# A nanobody against a bacterial GIY-YIG nuclease family protein

The target was a bacterial GIY-YIG nuclease family protein, possibly a single domain of it.

Target sequence: MAVKRKTWLVYIVQCEDGTLYTGITNRLEHRLAMHNLGKGARYTQSRRPVTLVYQQNARNKSFAAKKEARIKSLSRQEKLTLIRKTSLNREPG

Starting nanobody, numbered sequentially along the chain: QVQLVESGGGLVQTGDSLRLSCAASGRTDGIDGMGWFRQAPGKERELVAAINLLIGRTYYADFAKGRFTISRDNAKNMLYLRMSSLKPEDTAVYYCAASKSVLTLHKVEKVAYWGQGTQVTVSS

The two are predicted to dock like this:
Amino acid sequence: MAVKRKTWLVYIVQCEDGTLYTGITNRLEHRLAMHNLGKGARYTQSRRPVTLVYQQNARNKSFAAKKEARIKSLSRQEKLTLIRKTSLNREPG
Amino acid sequence: QVQLVESGGGLVQTGDSLRLSCAASGRTDGIDGMGWFRQAPGKERELVAAINLLIGRTYYADFAKGRFTISRDNAKNMLYLRMSSLKPEDTAVYYCAASKSVLTLHKVEKVAYWGQGTQVTVSS
């Protein structure tokens, strides 16, 4: 019997005011729902609704956290470039 | 400032197709949502279709699904609405709209920029 693997990932959501928020999770649908219920992060609580604009699988939580830190260090324009490239060329995890 | 100029409206017959165009100019570097609204006489302005310019995701009002297609030419800063199987009920002024985020396009009062509108009239 195969056990379905929960995959860690880094994601970016776009908030209602146009700003971007980066996080990690292994339960993406649940995490997005929590953001939209105001139970996700302080940043997104006052900027709801949010919508997913980027995701990238990671081998484990540690790699997801490294990817998160790298993305958080990017400028807004660099984040937009990343988002646009991935939307055109989606890669499997 | 962002300027939006619509074109392509006109008089057509039931069942016809029509393509609306919207030219965007000015400082568009903060505009991640665009869409089309319409307003028939005596009715409220309503969303027809929207596109998230970051990821290409599209949204359609129920009356538009299967008949209308929103698209964008990024190189030309053009937004399009292809309308097919037109009905008299589609008669309205059609407006191009733009905002920082597609998420504000669900409410008319949150739209940042409007075009002047183009009339579409569908005769029986």
């Amino acid at each position: 019997m195969a056990v379905k693997r929960k995959t860690w990932l880094v994601y970016i959501v776009q908030c209602e005011d146009g700003t971007l928020y980066t996080g990690i999770t292994n339960r993406l649908e649940h995490r997005l729902a929590m953001h939209n219920l105001g139970k996700g992060a302080r940043y997104t609580q006052s900027r709801r609704p949010v919508t997913l604009v980027y995701q990238q699988n990671a081998r484990n939580k540690s790699f997801a956290a490294k990817k998160e830190a790298r993305i958080k260090s990017l400028s807004r324009q660099e984040k937009l470039t990343l988002i646009r490239k991935t939307s055109l060329n989606r890669e499997p995890g | 400032q962002v300027q939006l100029v619509e074109s392509g409206g006109g008089l057509v017959q039931t069942g016809d197709s029509l393509r609306l165009s919207c030219a965007a100019s000015g400082r568009t570097d903060g505009i991640d949502g665009m869409g089309w609204f319409r307003q028939a006489p005596g009715k409220e302005r309503e969303l027809v279709a929207a596109i998230n310019l970051l990821i290409g995701r599209t949204y359609y009002a129920d009356f538009a699904k299967g008949r209308f297609t929103i698209s964008r030419d990024n190189a030309k800063n053009m937004l399009y609405l292809r309308m097919s199987s037109l009905k008299p009920e589609d008669t309205a002024v059609y407006y191009c709209a733009a905002s920082k985020s597609v998420l504000t396009l669900h409410k008319v009062e949150k739209v940042a920029y409007w075009g002047q509108g183009t009339q579409v009239t569908v005769s029986s």

All structures and outcomes here are a computer model's predictions, and none was measured in the laboratory.

## The CDR2 loop and the target's strands and helices

The first design carried L54D. In the nanobody's CDR2, Leu54 had rested against the target's helical residues Leu80 and Ile83. The mutation was predicted to destabilize the complex greatly. No reliable binding mode emerged, probably because a carboxylate is costly to bury against hydrocarbon side chains.

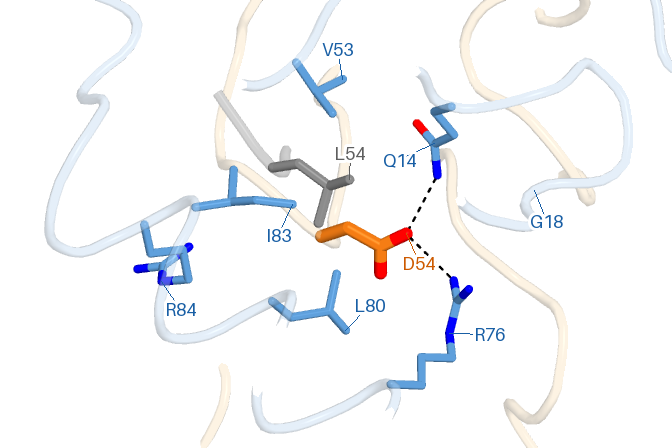
L54D near target Val53, Leu80 and Ile83, with the old side chain gray, the new one orange and target residues blue. These views use one predicted model apiece and draw its polar contacts as dashes; the text counts only contacts that most of the models share.

The next design paired R57Y in CDR2 with S101E in CDR3. Arg57 had hydrogen-bonded to target Thr51 and the Leu52 backbone, while Ser101 grazed target Gln14, Cys15, Glu16 and Gly18. Predicted binding was sharply reduced, and the nanobody could not be placed with confidence. Lost hydrogen bonds or a new negative charge near Glu16 could each have been responsible.

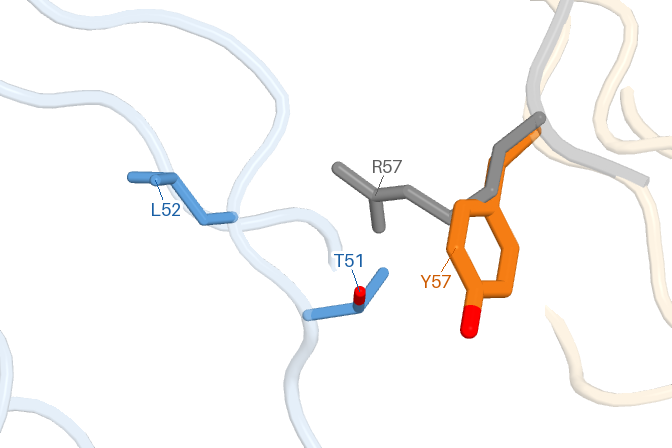
R57Y beside target Thr51 and Leu52, with the variant laid onto the earlier design's pose.

## CDR1 and CDR3 around the target's Gln14

D32L replaced the CDR1 aspartate that formed a salt bridge with target Arg76. This design was predicted to bind worse. Its placement was uncertain, and leucine may have offered too little here to repay the lost charge pair.

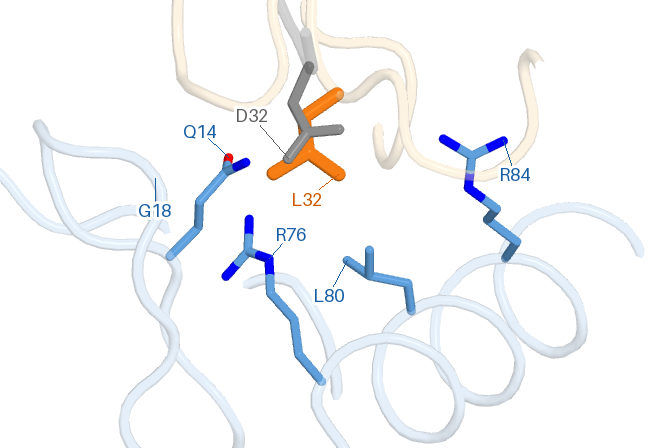
D32L near target Gln14, Arg76 and Leu80.

L103M altered a CDR3 leucine lying against target Cys15, Glu16, Pro49, Val50 and Thr51. Predicted affinity increased, and this became the best design so far. Met103 gave up Val50, kept the other neighbors and reached Gln14. Its unbranched, flexible side chain probably followed this partly polar surface more closely.

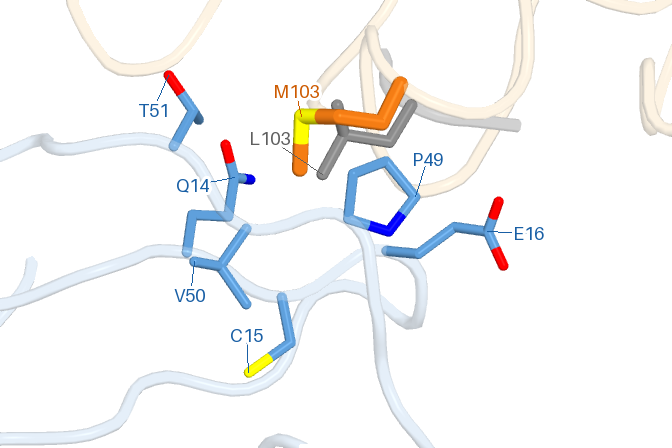
L103M among target Gln14, Cys15, Glu16, Pro49, Val50 and Thr51.

## The target's Val53 and Glu16

With Met103 in place, I55N and K110Q were introduced together. Ile55 in CDR2 had contacted target Val53, and Lys110 in CDR3 had formed a salt bridge with target Glu16. The design was predicted to bind much worse and had no dependable pose. It sacrificed both a hydrophobic contact and a charge pair, so neither loss could be blamed alone.

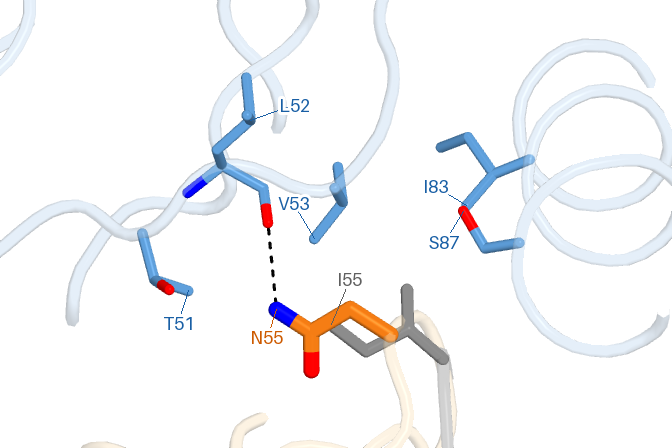
I55N near target Val53, Ile83 and Ser87.

T104S removed a methyl group from the CDR3 threonine that leaned on target Glu16. Predicted binding was essentially unchanged, and the mutation was not kept. Ser104 hydrogen-bonded to the Glu16 backbone, but the nanobody's Asn52 lost its bond to target Gln14, and Leu54 lost contact with target Ile83 and Arg84. Gain and losses may have cancelled.

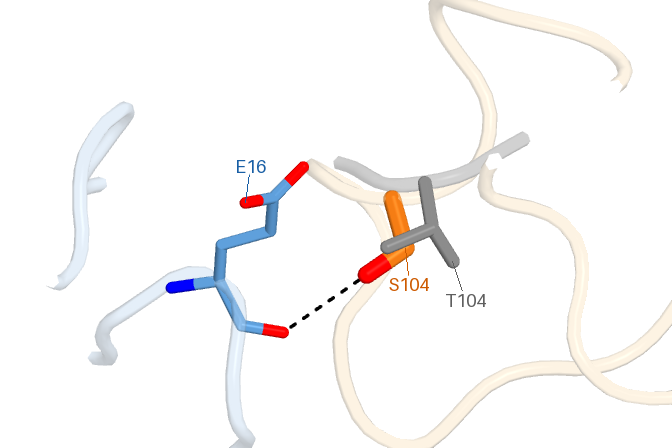
T104S beside target Glu16.

L54I and I55R changed adjacent CDR2 residues. In the best design so far, Leu54 nestled among target Val53, Leu80, Ile83 and Arg84, with Ile55 also against Val53. Predicted affinity decreased steeply, leaving no trustworthy arrangement of the chains. Isoleucine branches closer to the backbone than leucine and arginine brings charge, and either might have fitted this largely hydrophobic patch poorly.

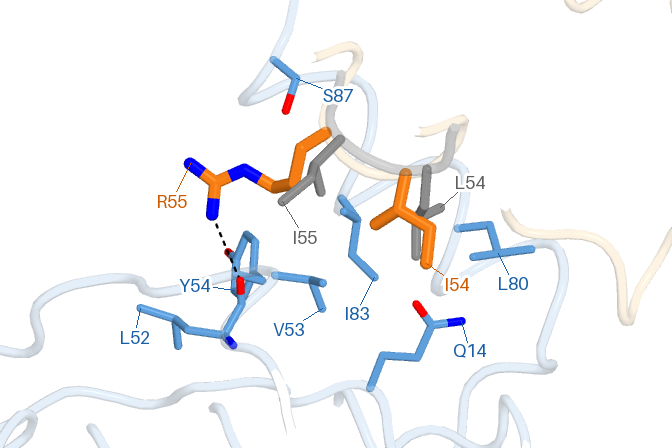
L54I and I55R near target Val53, Leu80, Ile83 and Ser87.

## The polar contacts at Gln14 and Asp17

D32L was next tested on the Met103 background, where Asp32 hydrogen-bonded to target Gln14 as well as pairing with Arg76. The mutation was predicted to destabilize the complex. Leu32 only brushed target Gln14, Asp17 and Gly18, and the nanobody shifted. Its Val102 gained contact with Gln14, but Lys100 left Asp17, Met103 left Gln14, and Ser101 lost a hydrogen bond to the Glu16 backbone. The aspartate had apparently helped hold this design in position.

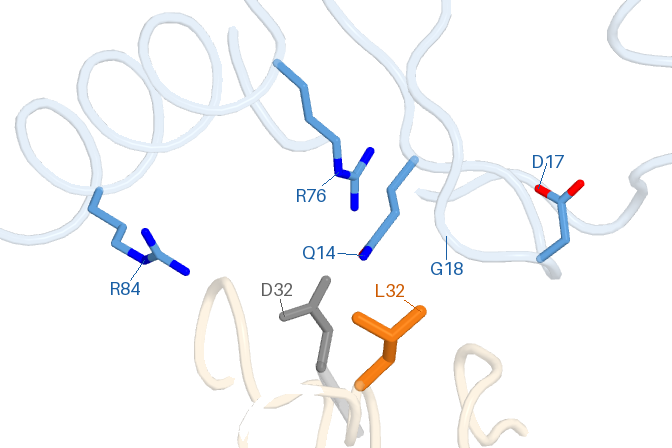
D32L near target Gln14, Asp17, Gly18 and Arg76.

Another design combined Y59L with K100L. The nanobody's Tyr59 had lightly touched target Thr51, and Lys100 in CDR3 had lain against target Asp17. Predicted binding fell substantially, with no convincing pose. Leucine would be a poorer neighbor than lysine for an acidic residue, although losing the tyrosine ring may also have mattered.

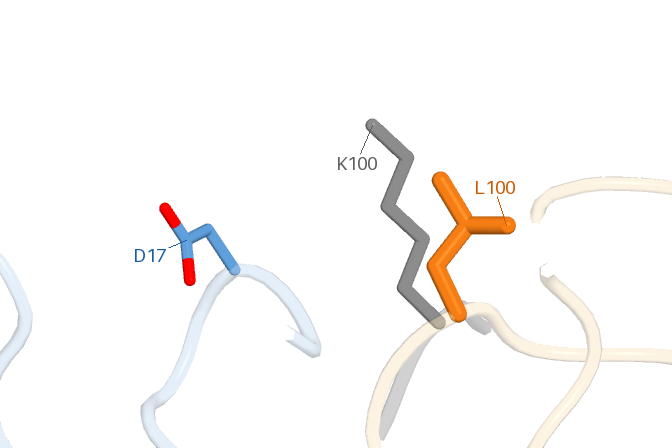
K100L beside target Asp17.

N52T and Y59F altered the CDR2 asparagine that hydrogen-bonded to target Gln14 and the tyrosine close to target Thr51. Together they were predicted to destabilize the complex markedly. No binding mode was well defined. Threonine may have been too short to reach Gln14, but the effect of removing the tyrosine hydroxyl could not be separated.

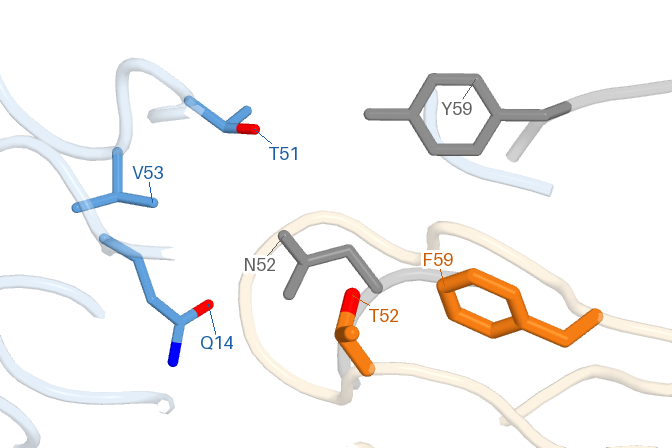
N52T and Y59F near target Gln14, Thr51 and Val53.

N52D changed that same partner of target Gln14 on its own. The design was predicted to bind far worse and could not be positioned reliably. Aspartate has nearly the shape of asparagine but is charged and cannot donate a side-chain hydrogen bond. Both substitutions tried at position 52 were consistent with a need for the neutral amide.

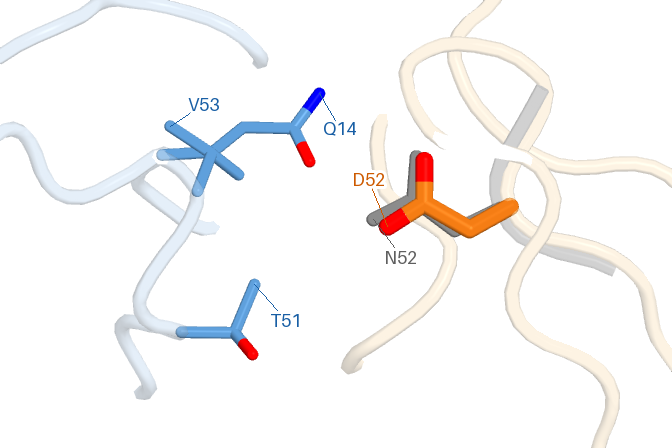
N52D near target Gln14, Thr51 and Val53, with the variant laid onto the earlier design's pose.

## Position 32 and the edges of the interface

D32L was then combined with H106F in CDR3. Asp32 had engaged target Gln14 and Arg76, whereas His106 had no consistent contact with the target. Predicted binding was improved, and both mutations joined Met103 in the best design so far. Leu32 skimmed target Gln14, Arg76, Leu80 and Arg84, and Phe106 found no lasting partner, so the contacts did not explain the gain. Because D32L alone had been unfavorable on this background, Phe106 evidently made the difference, perhaps by shaping CDR3. It was never tested without Leu32.

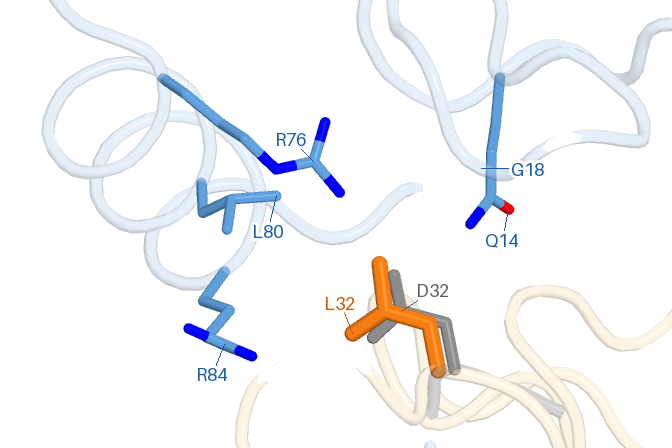
D32L near target Gln14, Arg76, Leu80 and Arg84.

L32N put an amide in place of this leucine and its light contacts with target Gln14, Arg76, Leu80 and Arg84. A large decrease in affinity was predicted, and the pose became uncertain. Asparagine offered neither leucine's nonpolar surface nor aspartate's charge, which may explain the loss.

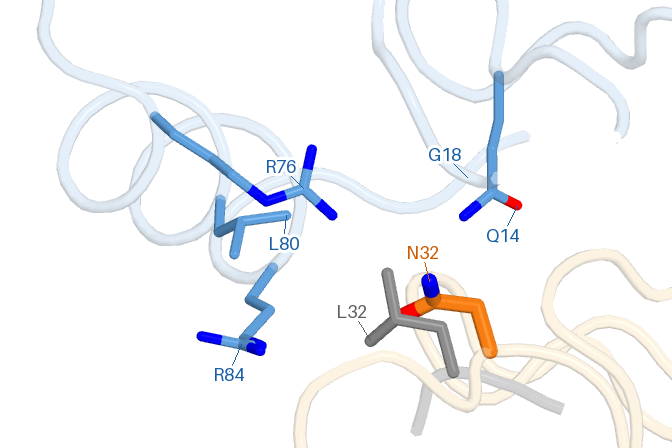
L32N near target Gln14, Arg76, Leu80 and Arg84.

R57S shortened the nanobody's Arg57, which by now made no persistent contact with the target. Predicted binding was greatly reduced. Ser57 had no stable partner either. The nanobody's Leu32 and Ser101 settled against target Gln14, while Met103 lost Gln14, Cys15 and Glu16. The effect seemed indirect, and the contacts did not reveal how it reached CDR3.

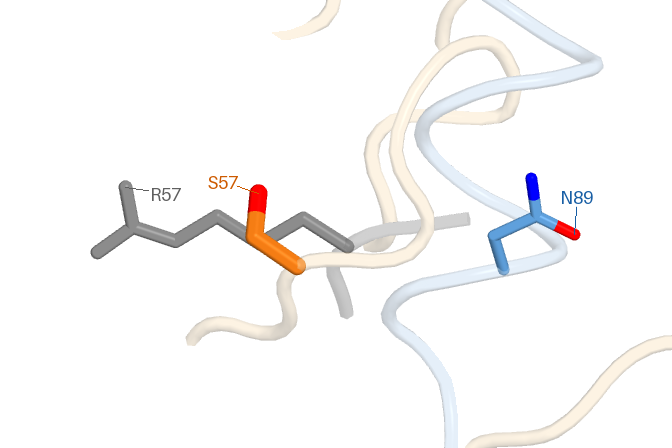
R57S with target Asn89.

R57K and T58A changed two CDR2 residues that both lacked regular contact with the target. The design was predicted to bind much worse. Neither new residue engaged the target consistently, and Met103 again lost Gln14, Cys15 and Glu16. Positive charge at position 57 was not enough in this design. Arginine itself may have supported the binding geometry, though T58A could have contributed to the loss.

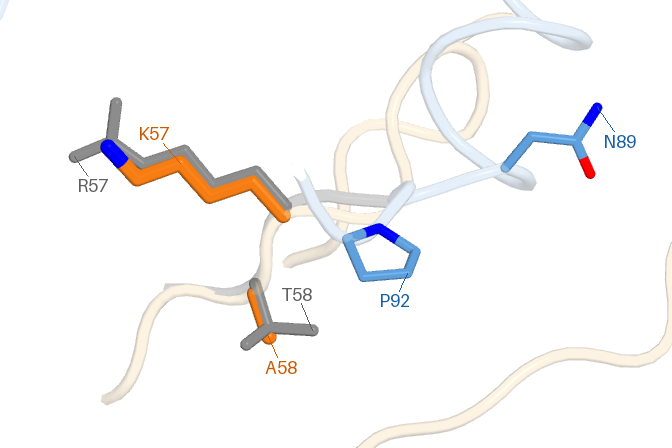
R57K and T58A with target Asn89 and Pro92.

## The target's acidic loop and Arg76

T104Q lengthened the CDR3 residue resting on target Glu16. It was predicted to stabilize the complex strongly and was carried into the best design so far. Gln104 kept the side-chain contact and added a hydrogen bond to the Glu16 backbone. Serine had made such a bond without a net gain, so glutamine's advantage probably lay in having the length to bond and pack at once.

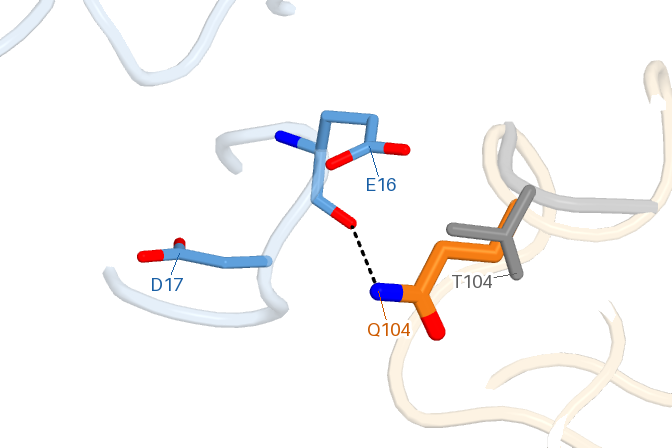
T104Q beside target Glu16 and Asp17.

L32N was tested with Gln104 present, where Leu32 still lay loosely against target Gln14, Arg76, Leu80 and Arg84. Predicted affinity decreased sharply. Asn32 grazed only Gln14 and Arg76, suggesting that even slight nonpolar contact near Leu80 and Arg84 had been useful.

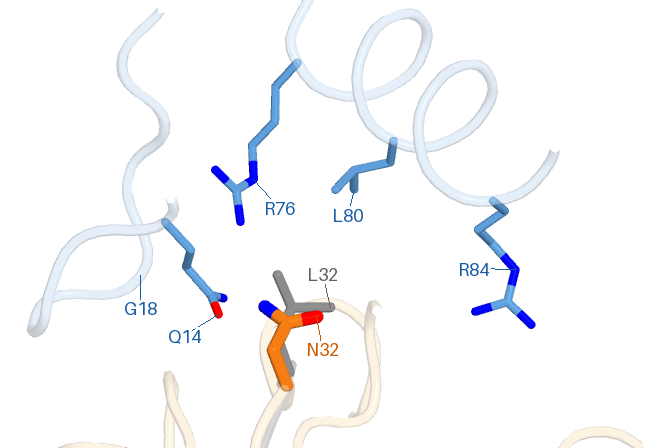
L32N near target Gln14, Arg76, Leu80 and Arg84.

## The complex as a whole

The best design overall carried D32L, L103M, T104Q and H106F. It was predicted to bind far better than the starting nanobody, with a confidently modelled interface.

Final sequence: QVQLVESGGGLVQTGDSLRLSCAASGRTDGILGMGWFRQAPGKERELVAAINLLIGRTYYADFAKGRFTISRDNAKNMLYLRMSSLKPEDTAVYYCAASKSVMQLFKVEKVAYWGQGTQVTVSS

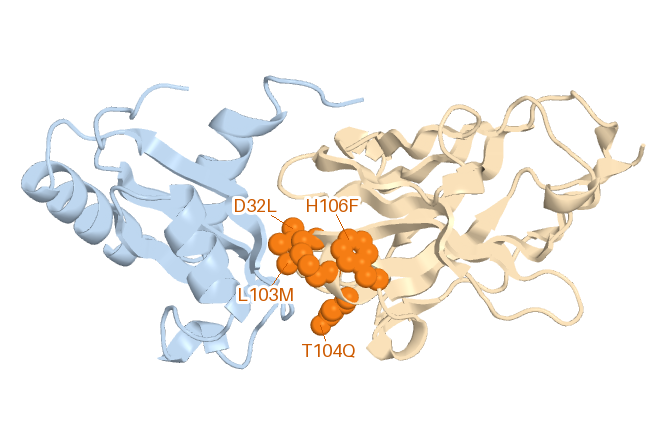
The final complex, with the target pale blue, the nanobody pale orange and side chains that differ from the start shown as orange spheres.

The predictions favored a binder that covered two different surfaces. On the target's patch of Val53, Leu80, Ile83 and Arg84, they favored nonpolar side chains, with Leu54 spanning the patch and Ile55 against Val53. Nearby, the neutral amide of Asn52 bonded to target Gln14. Around the target's acidic loop, they favored cationic and hydrogen-bonding residues: Lys100 against Asp17, Lys110 paired with Glu16, and Ser101 and Gln104 bonded to the Glu16 backbone. Flexible Met103 linked this loop to target Gln14, Pro49 and Thr51. Support for Ile55, Lys100, Ser101 and Lys110 came only from contacts and paired mutations.

The predictions argued against aspartate at nanobody positions 52 and 54, asparagine at 32, and replacing Arg57 even when it seemed idle. Leucine at 32 was favored only alongside Phe106; with histidine at 106, they preferred the aspartate that paired with target Arg76.